The target is the phage minor structural protein GP20 from Lactobacillaceae, or possibly one domain of it.

Target sequence: MNRDFLKELGLTDEQADKVVAKHGEAIQSVNSKLANAESQVESLNSQVKDRDTQIATLSDQAGNSDEMKKQIEDLQSTIKTNDEQAAQNLLQVKQDNAVQNYLKDAGARDIKAILPFIDPDTIKYDDDKNELTGLSEQVDKIKGDHDYLFQADTEQAKPGINITPKGNPDGAPAAKPDAFAQALGLHTQSK

Starting minibinder sequence: SSSSRRRSKPEAYKLMLKINIELNQAKRALRRAAGSDPEEAERAIARIKRLIAEFDRLLAEFQS

This is the structural model for those sequences.
């Protein structure tokens, strides 16, 4: 929050001081909530994994009636379906991010304007190699047919058109989504 | 005649399984909220804590 900007809007020094103080309190509250969430993520992820293990080890002790066994089987099928869907959703997010990054690096002026020209069925994302195939040939063709959708090299020095206002004025705390995801166990790749 | 008010082991296990599904859903919600939506992250954390407490209560019943 810029005090000089507030005074350009016609605020007195006292009014500008009050606005800056209120803004600082709001930022501090958000940062405190994020830090609290981060400090708990590792513990909660471990506790959820413990319950995953307990469910698996108790299954042999649970069965009795045929009706109850059917209900348990239906719930286990739901777990399997949810796990498969979560894995597919994660791969889709990774693929979408890889596509967006590729288009951005290729100089795309507006990624949304280019997406209709791309055939998503021919794109493949290899999660193990973090590699994207099938996109570069399509982008090369789109550049040939619709060069106005892409920046010239000198225009890439002006990427701020796509940057939302004050994307990173706060500093670095938002840079910990990797630690947060790791605490959830979402990319535990221990060998 | 009418003294059976506790869950059987298969009934307790079924509820524990349902809670475990909800735990993993809330864990995924927490991941999505990480670094971007502190109110949603706090709701996911609170939900996970409630579900763990209920799971543990049912586990004690299962083992009794």
């Amino acid at each position: 929050m810029n005090r000089d900007f507030l005074k350009e809007l016609g605020l007195t020094d006292e009014q500008a001081d009050k606005v800056v103080a209120k803004h600082g309190e709001a930022i501090q509250s958000v940062n405190s909530k994020l830090a609290n969430a981060e400090s708990q993520v590792e513990s909660l992820n471990s506790q959820v994994k413990d319950r995953d293990t307990q469910i698996a080890t108790l299954s042999d002790q649970a069965g009795n009636s045929d009706e109850m066994k059917k209900q348990i089987e239906d719930l286990q099928s739901t777990i399997k379906t949810n796990d498969e869907q979560a894995a597919q959703n994660l791969l889709q997010v990774k693929q979408d991010n890889a596509v967006q990054n590729y288009l951005k690096d290729a100089g795309a002026r507006d990624i949304k304007a280019i997406l209709p020209f791309i055939d998503p069925d021919t794109i493949k994302y290899d999660d193990d190699k973090n590699e994207l195939t099938g996109l570069s040939e399509q982008v090369d063709k789109i550049k040939g047919d619709h060069d106005y959708l892409f920046q010239a090299d000198t225009e890439q020095a002006k990427p701020g058109i796509n940057i939302t206002p004050k994307g990173n004025p706060d500093g670095a705390p938002a840079a910990k989504p990797d630690a947060f995801a790791q605490a959830l166990g979402l990319h535990t790749q221990s060998k | 005649s009418s003294s059976s008010r506790r869950r059987s082991k298969p009934e307790a296990y079924k509820l524990m399984l349902k809670i475990n599904i909800e735990l993993n859903q809330a864990k995924r919600a927490l991941r999505r909220a990480a670094g971007s939506d502190p109110e949603e992250a706090e709701r996911a954390i609170a939900r996970i804590k409630r579900l763990i407490a209920e799971f543990d209560r049912l586990l004690a019943e299962f083992q009794s």

All structures and outcomes here are computed, so every statement about binding is a prediction, not a measurement.

## Step 1: Y13→F

Y13, in the binder's first helix, lies against target residues I55, L58, S59, A62 and I72 and donates a hydrogen bond to the backbone of I55. The swap Y13→F removes its hydroxyl group.

The change is predicted to be neutral, and the starting design remains the parent, the sequence on which the next swaps are made. F13 gives up the hydrogen bond but keeps the same neighbours and also reaches target N64 and M68. This suggests that the ring's fit against a largely nonpolar patch matters more than the hydroxyl.

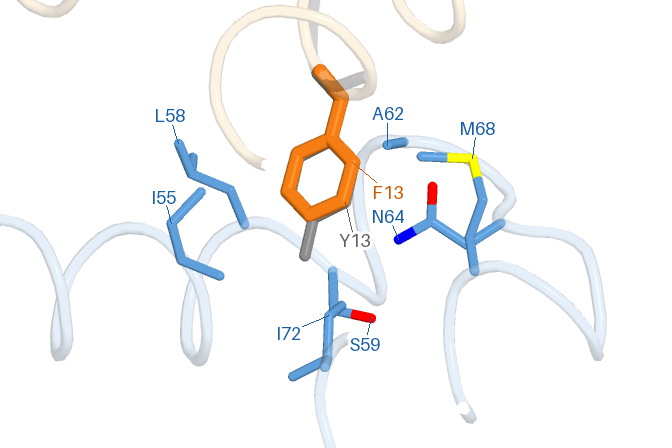
Y13→F beside target I55, L58, S59, A62 and I72, with the old binder laid onto the new pose, the old side chain gray, the new one orange and target residues blue. These views use one predicted model apiece and draw its polar contacts as dashes; the text follows the consensus of the predictions, so the two can differ.

## Step 2: E11→W and F55→D

Binder E11, in the first helix, has no consistent partner, while F55, in the second, rests against target R51, Q54 and I55. This step combines E11→W with F55→D.

Predicted affinity decreases sharply, and the pair is discarded. No reliable bound arrangement emerges. The likelier cause is F55→D, which replaces a broad hydrophobic face with a small carboxylate that is costly to take out of water, although the tryptophan may contribute.

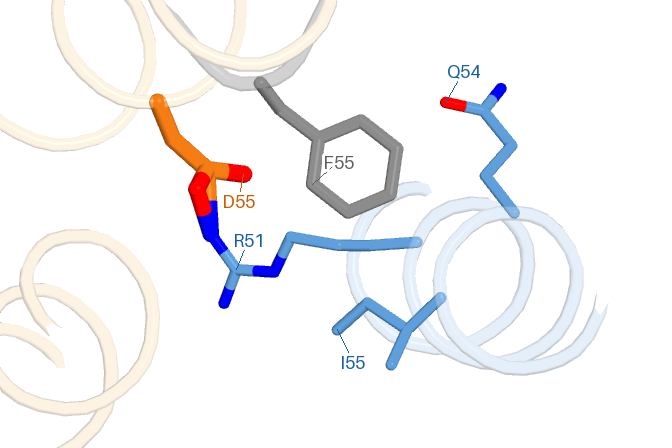
F55→D with target R51, Q54 and I55.

## Step 3: I21→E and R31→E

The swaps I21→E and R31→E both put acids on the first helix. In the parent, I21 touches target I79, and R31 makes no lasting contact.

The variant is expected to be a much weaker binder and is dropped. Its position on the target is too uncertain to assign contacts. A glutamate is a poor match for I79, and added negative charge may be unwelcome near target D83, but the two swaps cannot be judged separately.

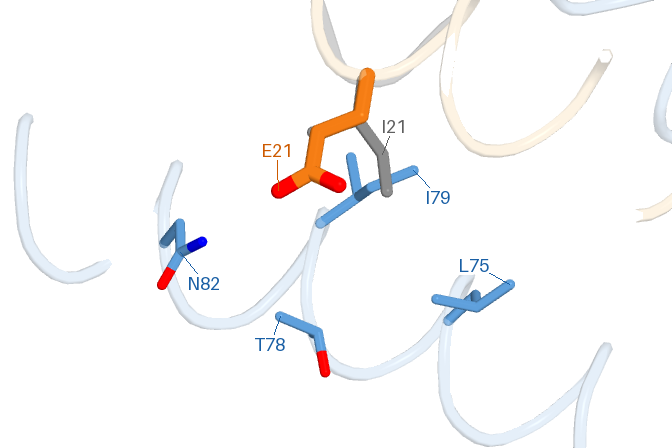
I21→E with target L75, T78, I79 and N82.

## Step 4: I52→L

Binder I52, in the second helix, contacts target Q47. The swap I52→L preserves size and hydrophobicity while moving the side chain's branch one carbon outward.

This is predicted to stabilize the complex, and the variant becomes the parent. L52 retains Q47 and adds target R51. Its shape probably lets it reach the aliphatic stem of the arginine, and leucine's greater preference for helices may help as well.

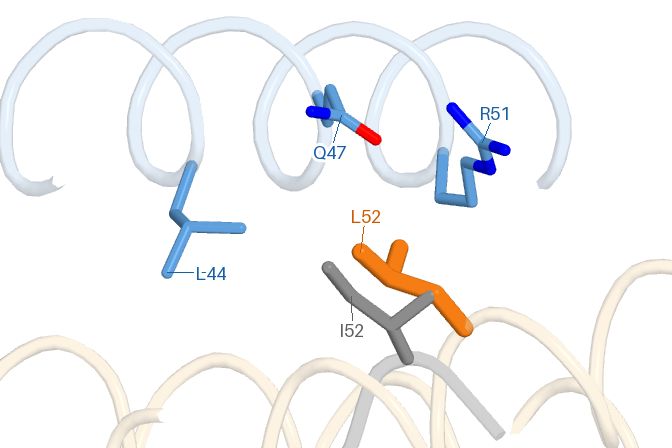
I52→L with target L44, Q47 and R51.

## Step 5: Y13→N and L59→M

Here Y13→N is paired with L59→M. The binder's tyrosine covers target I55, L58, S59, A62, N64 and I72, whereas L59, in the second helix, only grazes target Q54 and L58.

The combination is predicted to be strongly deleterious, so the parent stands. The variant cannot be placed on the target with confidence. Since methionine is a mild substitute at a marginal contact, suspicion falls on the asparagine, which is too short and polar to cover the same surface as an aromatic ring.

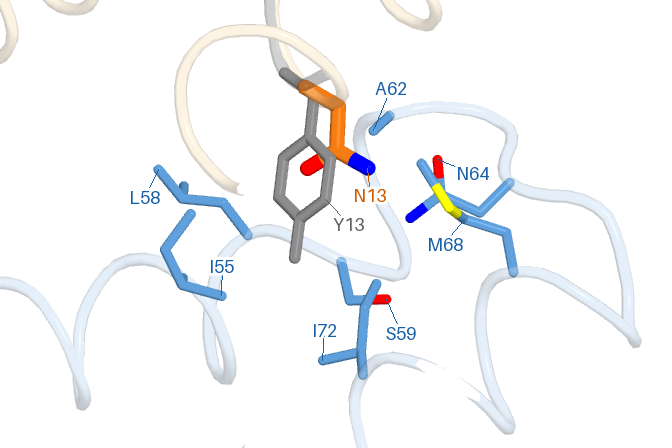
Y13→N with target I55, L58, S59, A62 and I72, the variant laid onto the earlier design's pose.

## Step 6: K27→H and L52→K

Binder K27, in the first helix, touches target N45 and V48 and forms a salt bridge with target D83. L52 sits against target Q47 and R51. The swaps are K27→H and L52→K.

Together they are predicted to destabilize the complex severely, and neither is kept. With no dependable model of the bound state, the reasons are conjecture. A mostly uncharged histidine would forfeit the salt bridge, and a lysine at 52 would bring positive charge up against R51.

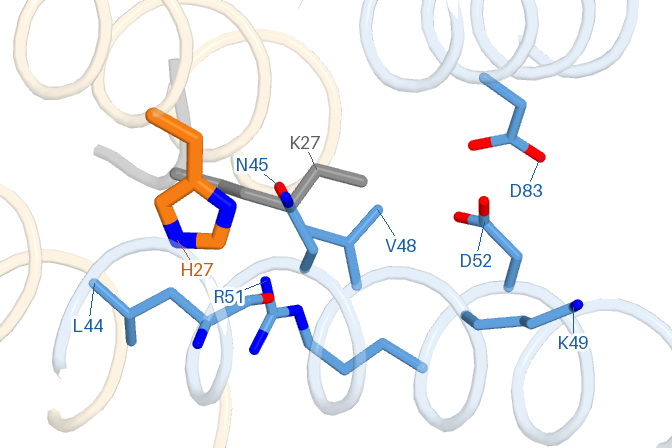
K27→H with target N45, V48, D52 and D83 among the surrounding residues.

## Step 7: R31→K

In the current parent, binder R31 forms a salt bridge with target D83 and touches target A86. R31→K retains the charge on a shorter side chain.

Predicted affinity is essentially unchanged, and the parent keeps its arginine. K31 only brushes target V41 and N45. The lost salt bridge seems to be worth little, which fits its absence from the starting design.

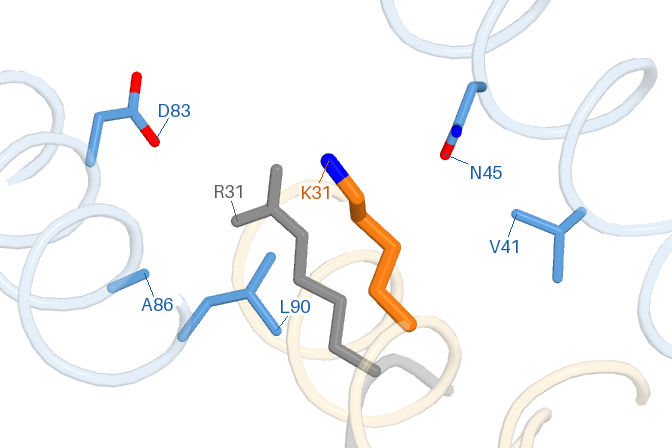
R31→K with target V41, N45, D83, A86 and L90.

## Step 8: N24→H and A33→I

This step makes N24→H and A33→I, both in the first helix. N24 hydrogen-bonds to target D52 and touches target I79, while A33 has no regular contact.

The variant is expected to be a stronger binder and takes over as the parent. H24 fits among target V48, D52 and I79 and hydrogen-bonds to both D52 and D83. Nearby, binder R28 gains a salt bridge with D83 and contact with target A86, though K27 loses V48. An imidazole suits this mixed site, offering nitrogens to the acids and a flat face to the nonpolar groups. I33 still has no steady partner, so the histidine is the more plausible source of the gain, but it is not tested alone.

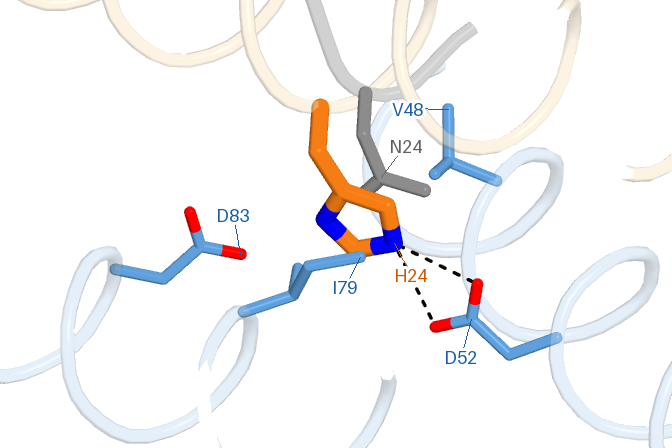
N24→H with target V48, D52, I79 and D83.

## Step 9: G35→V and I45→M

G35, at the end of the binder's first helix, makes only glancing contact with target L34 and E38. I45, in the second helix, meets target A37, Q40 and L44. They undergo G35→V and I45→M.

The pair is predicted to be neutral and is not carried forward. V35 reaches target K94, while M45 holds Q40 and L44 but loses A37. Either both swaps matter little or a gain offsets a loss.

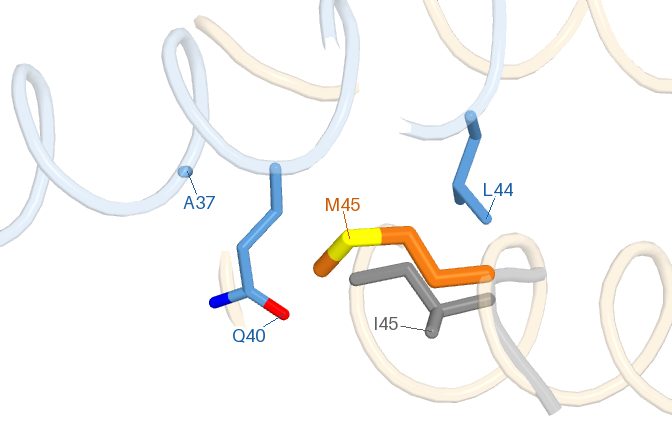
I45→M with target A37, Q40 and L44.

## Step 10: Y13→V and I45→M

I45→M returns, now with Y13→V. As before, the binder's isoleucine touches target A37, Q40 and L44, and its tyrosine spans target I55, L58, S59, A62 and I72, with a hydrogen bond to the I55 backbone.

Predicted affinity decreases, leaving the parent in place. V13 reaches only L58 and S59. Binder K14, M16 and L17 pick up contacts, but H24 loses its hydrogen bond to target D83. M45 behaves as it does in the neutral step 9, which points toward the valine. Hydrophobicity alone appears insufficient at position 13 without the reach of a ring.

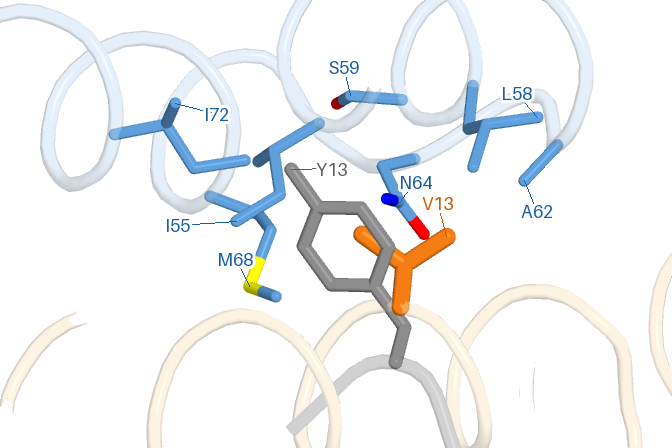
Y13→V with target I55, L58, S59, A62 and I72.

## Step 11: K27→Y and L30→Y

K27→Y and L30→Y place tyrosines on successive turns of the first helix. K27 has a hydrogen bond to target N45 and a salt bridge with D83, and L30 leans on target V41.

The variant is expected to bind about as well as the parent, which is retained. Y27 contacts V41, N45 and D83, while Y30 keeps V41 and hydrogen-bonds to target E38, including its backbone. Binder R31 also pairs with E38. These additions may simply balance the lysine's lost polar bonds. The K27 salt bridge thus looks replaceable, so its loss alone is unlikely to explain step 6.

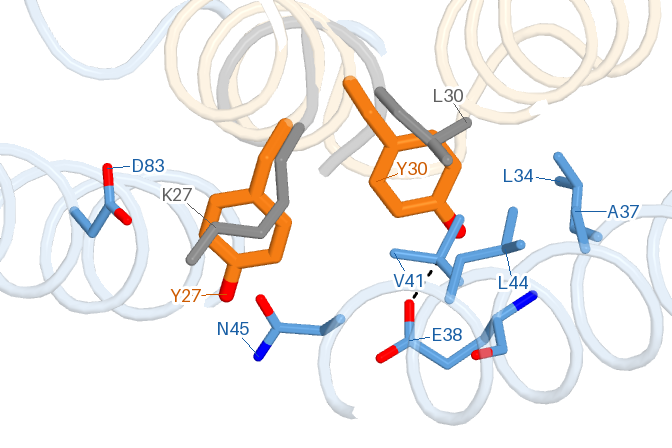
K27→Y and L30→Y with target E38, V41, N45 and D83 among their neighbours.

## Step 12: K14→M

Binder K14, beside Y13 in the first helix, has no persistent contact in this parent. K14→M substitutes an uncharged side chain of similar length.

The swap is predicted to be deleterious and is set aside. M14 does touch target M68 and I72, and binder P10, L17 and I21 gain contacts too. Farther along the helix, K27 loses its salt bridge with target D83 and R31 leaves target V41. These changes do not clearly explain the result, a reminder that added hydrophobic contact need not raise predicted affinity.

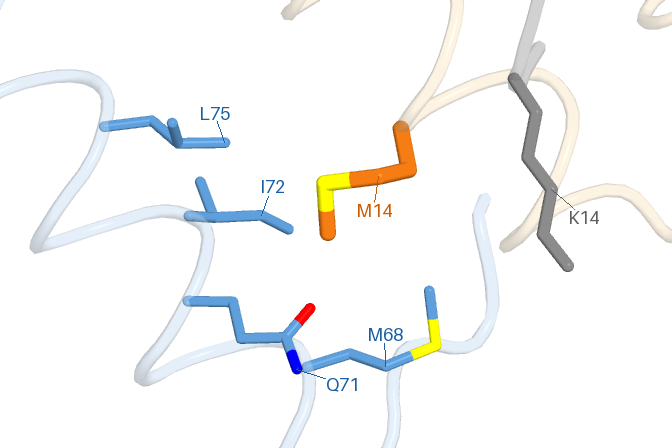
K14→M with target M68, Q71, I72 and L75.

## Step 13: F62→L

Near the end of the binder's second helix, F62 lies across target L58, Q61 and A62. F62→L exchanges the ring for a smaller aliphatic group.

This single swap is predicted to destabilize the complex greatly, and the parent is unchanged. L62 keeps only L58. Binder Y13 also loses its contact and hydrogen bond with target I55, while gaining target M68. Because both aromatic residues adjoin L58 and A62, the phenylalanine probably helps seat this whole end of the binder.

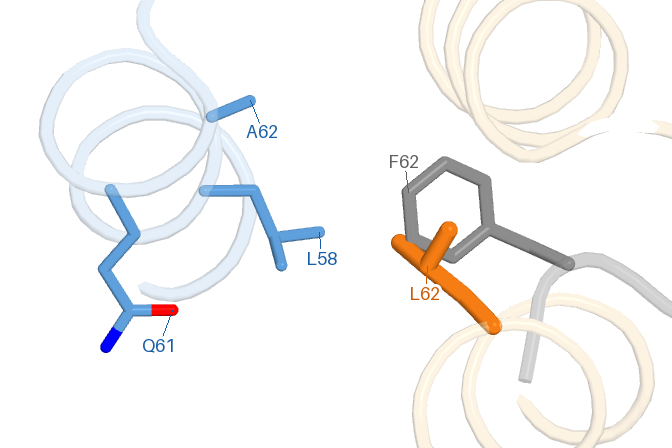
F62→L with target L58, Q61 and A62.

## Step 14: L23→G and I45→F

Binder L23, midway along the first helix, touches target V48, and I45 touches target A37, Q40 and L44. The step applies L23→G and I45→F.

The result is expected to be a weaker binder and is not adopted. G23 makes scant contact with V48, F45 meets Q40, V41 and L44, and the binder shifts on the target. H24 loses its hydrogen bond to D83, and L17 leaves target L75. Glycine may leave a gap and loosen the helix, or the bulky ring may displace the binder; the pairing leaves this open.

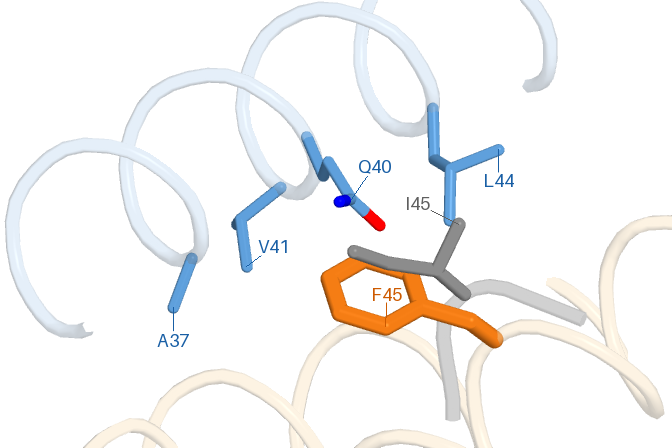
I45→F with target A37, Q40, V41 and L44.

## Step 15: R31→K and G35→Y

R31→K is now combined with G35→Y. In this parent, R31 touches target V41 and forms a salt bridge with target E42, while G35 only skims target L34 and E38.

The pair is predicted to be beneficial, and both swaps are kept. K31 retains V41 without the salt bridge. Y35 extends to target L90 and K94 and hydrogen-bonds to target N97, although binder I45 loses A37 and binder K49 loses its hydrogen bond to Q40. Since R31→K alone is neutral on an earlier parent, the tyrosine is the likely contributor. It combines a reach and a hydrogen-bonding tip that the valine of step 9 lacks.

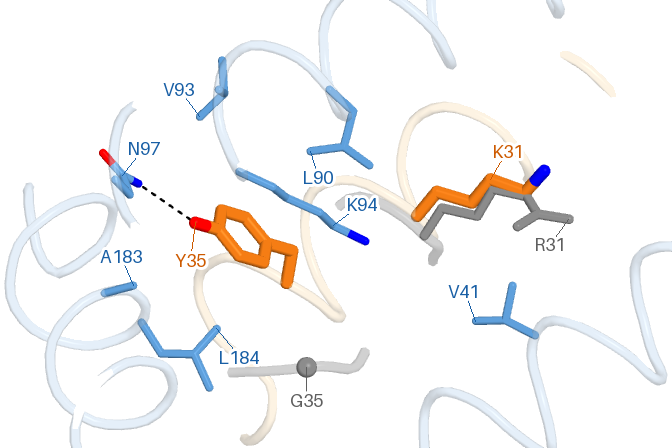
G35→Y and R31→K with target V41, L90, V93, K94 and N97.

## The resulting design

The best design is that of step 15, carrying N24→H, R31→K, A33→I, G35→Y and I52→L. Its interface is modelled with confidence, and it is expected to be a much stronger binder than the starting sequence.

Final sequence: SSSSRRRSKPEAYKLMLKINIELHQAKRALKRIAYSDPEEAERAIARIKRLLAEFDRLLAEFQS

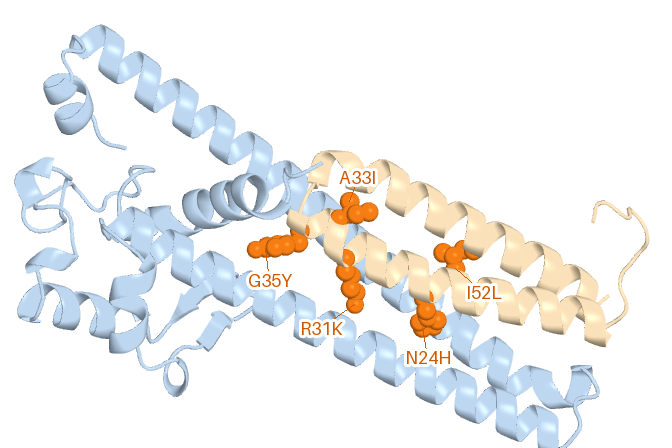
The whole final complex, with the target pale blue, the binder pale orange and the side chains that differ from the start as orange spheres.

The predictions favor aromatic side chains at binder positions 13, 55 and 62, covering the target helix from R51 to A62. Tyrosine or phenylalanine serves at 13, while leucine is a poor substitute at 62. Leucine is preferred to isoleucine at 52, beside target Q47 and R51. In the middle of the interface, the favored design sets H24 between target D52 and D83, supported by binder N20, K27 and R28, though position 27 can take tyrosine alongside Y30. At the far end, a tyrosine at 35 appears to extend the interface to target L90, K94 and N97, and position 31 accepts arginine or lysine.

The models argue against shrinking the aromatic anchors and against methionine at 14. Less certainly, because these swaps come in pairs, they disfavor acids at 21 and 55, lysine at 52, and glycine at 23 combined with phenylalanine at 45. Overall, they favor preserving the nonpolar contacts along the target's helices and placing hydrogen-bonding rings where polar partners lie within reach.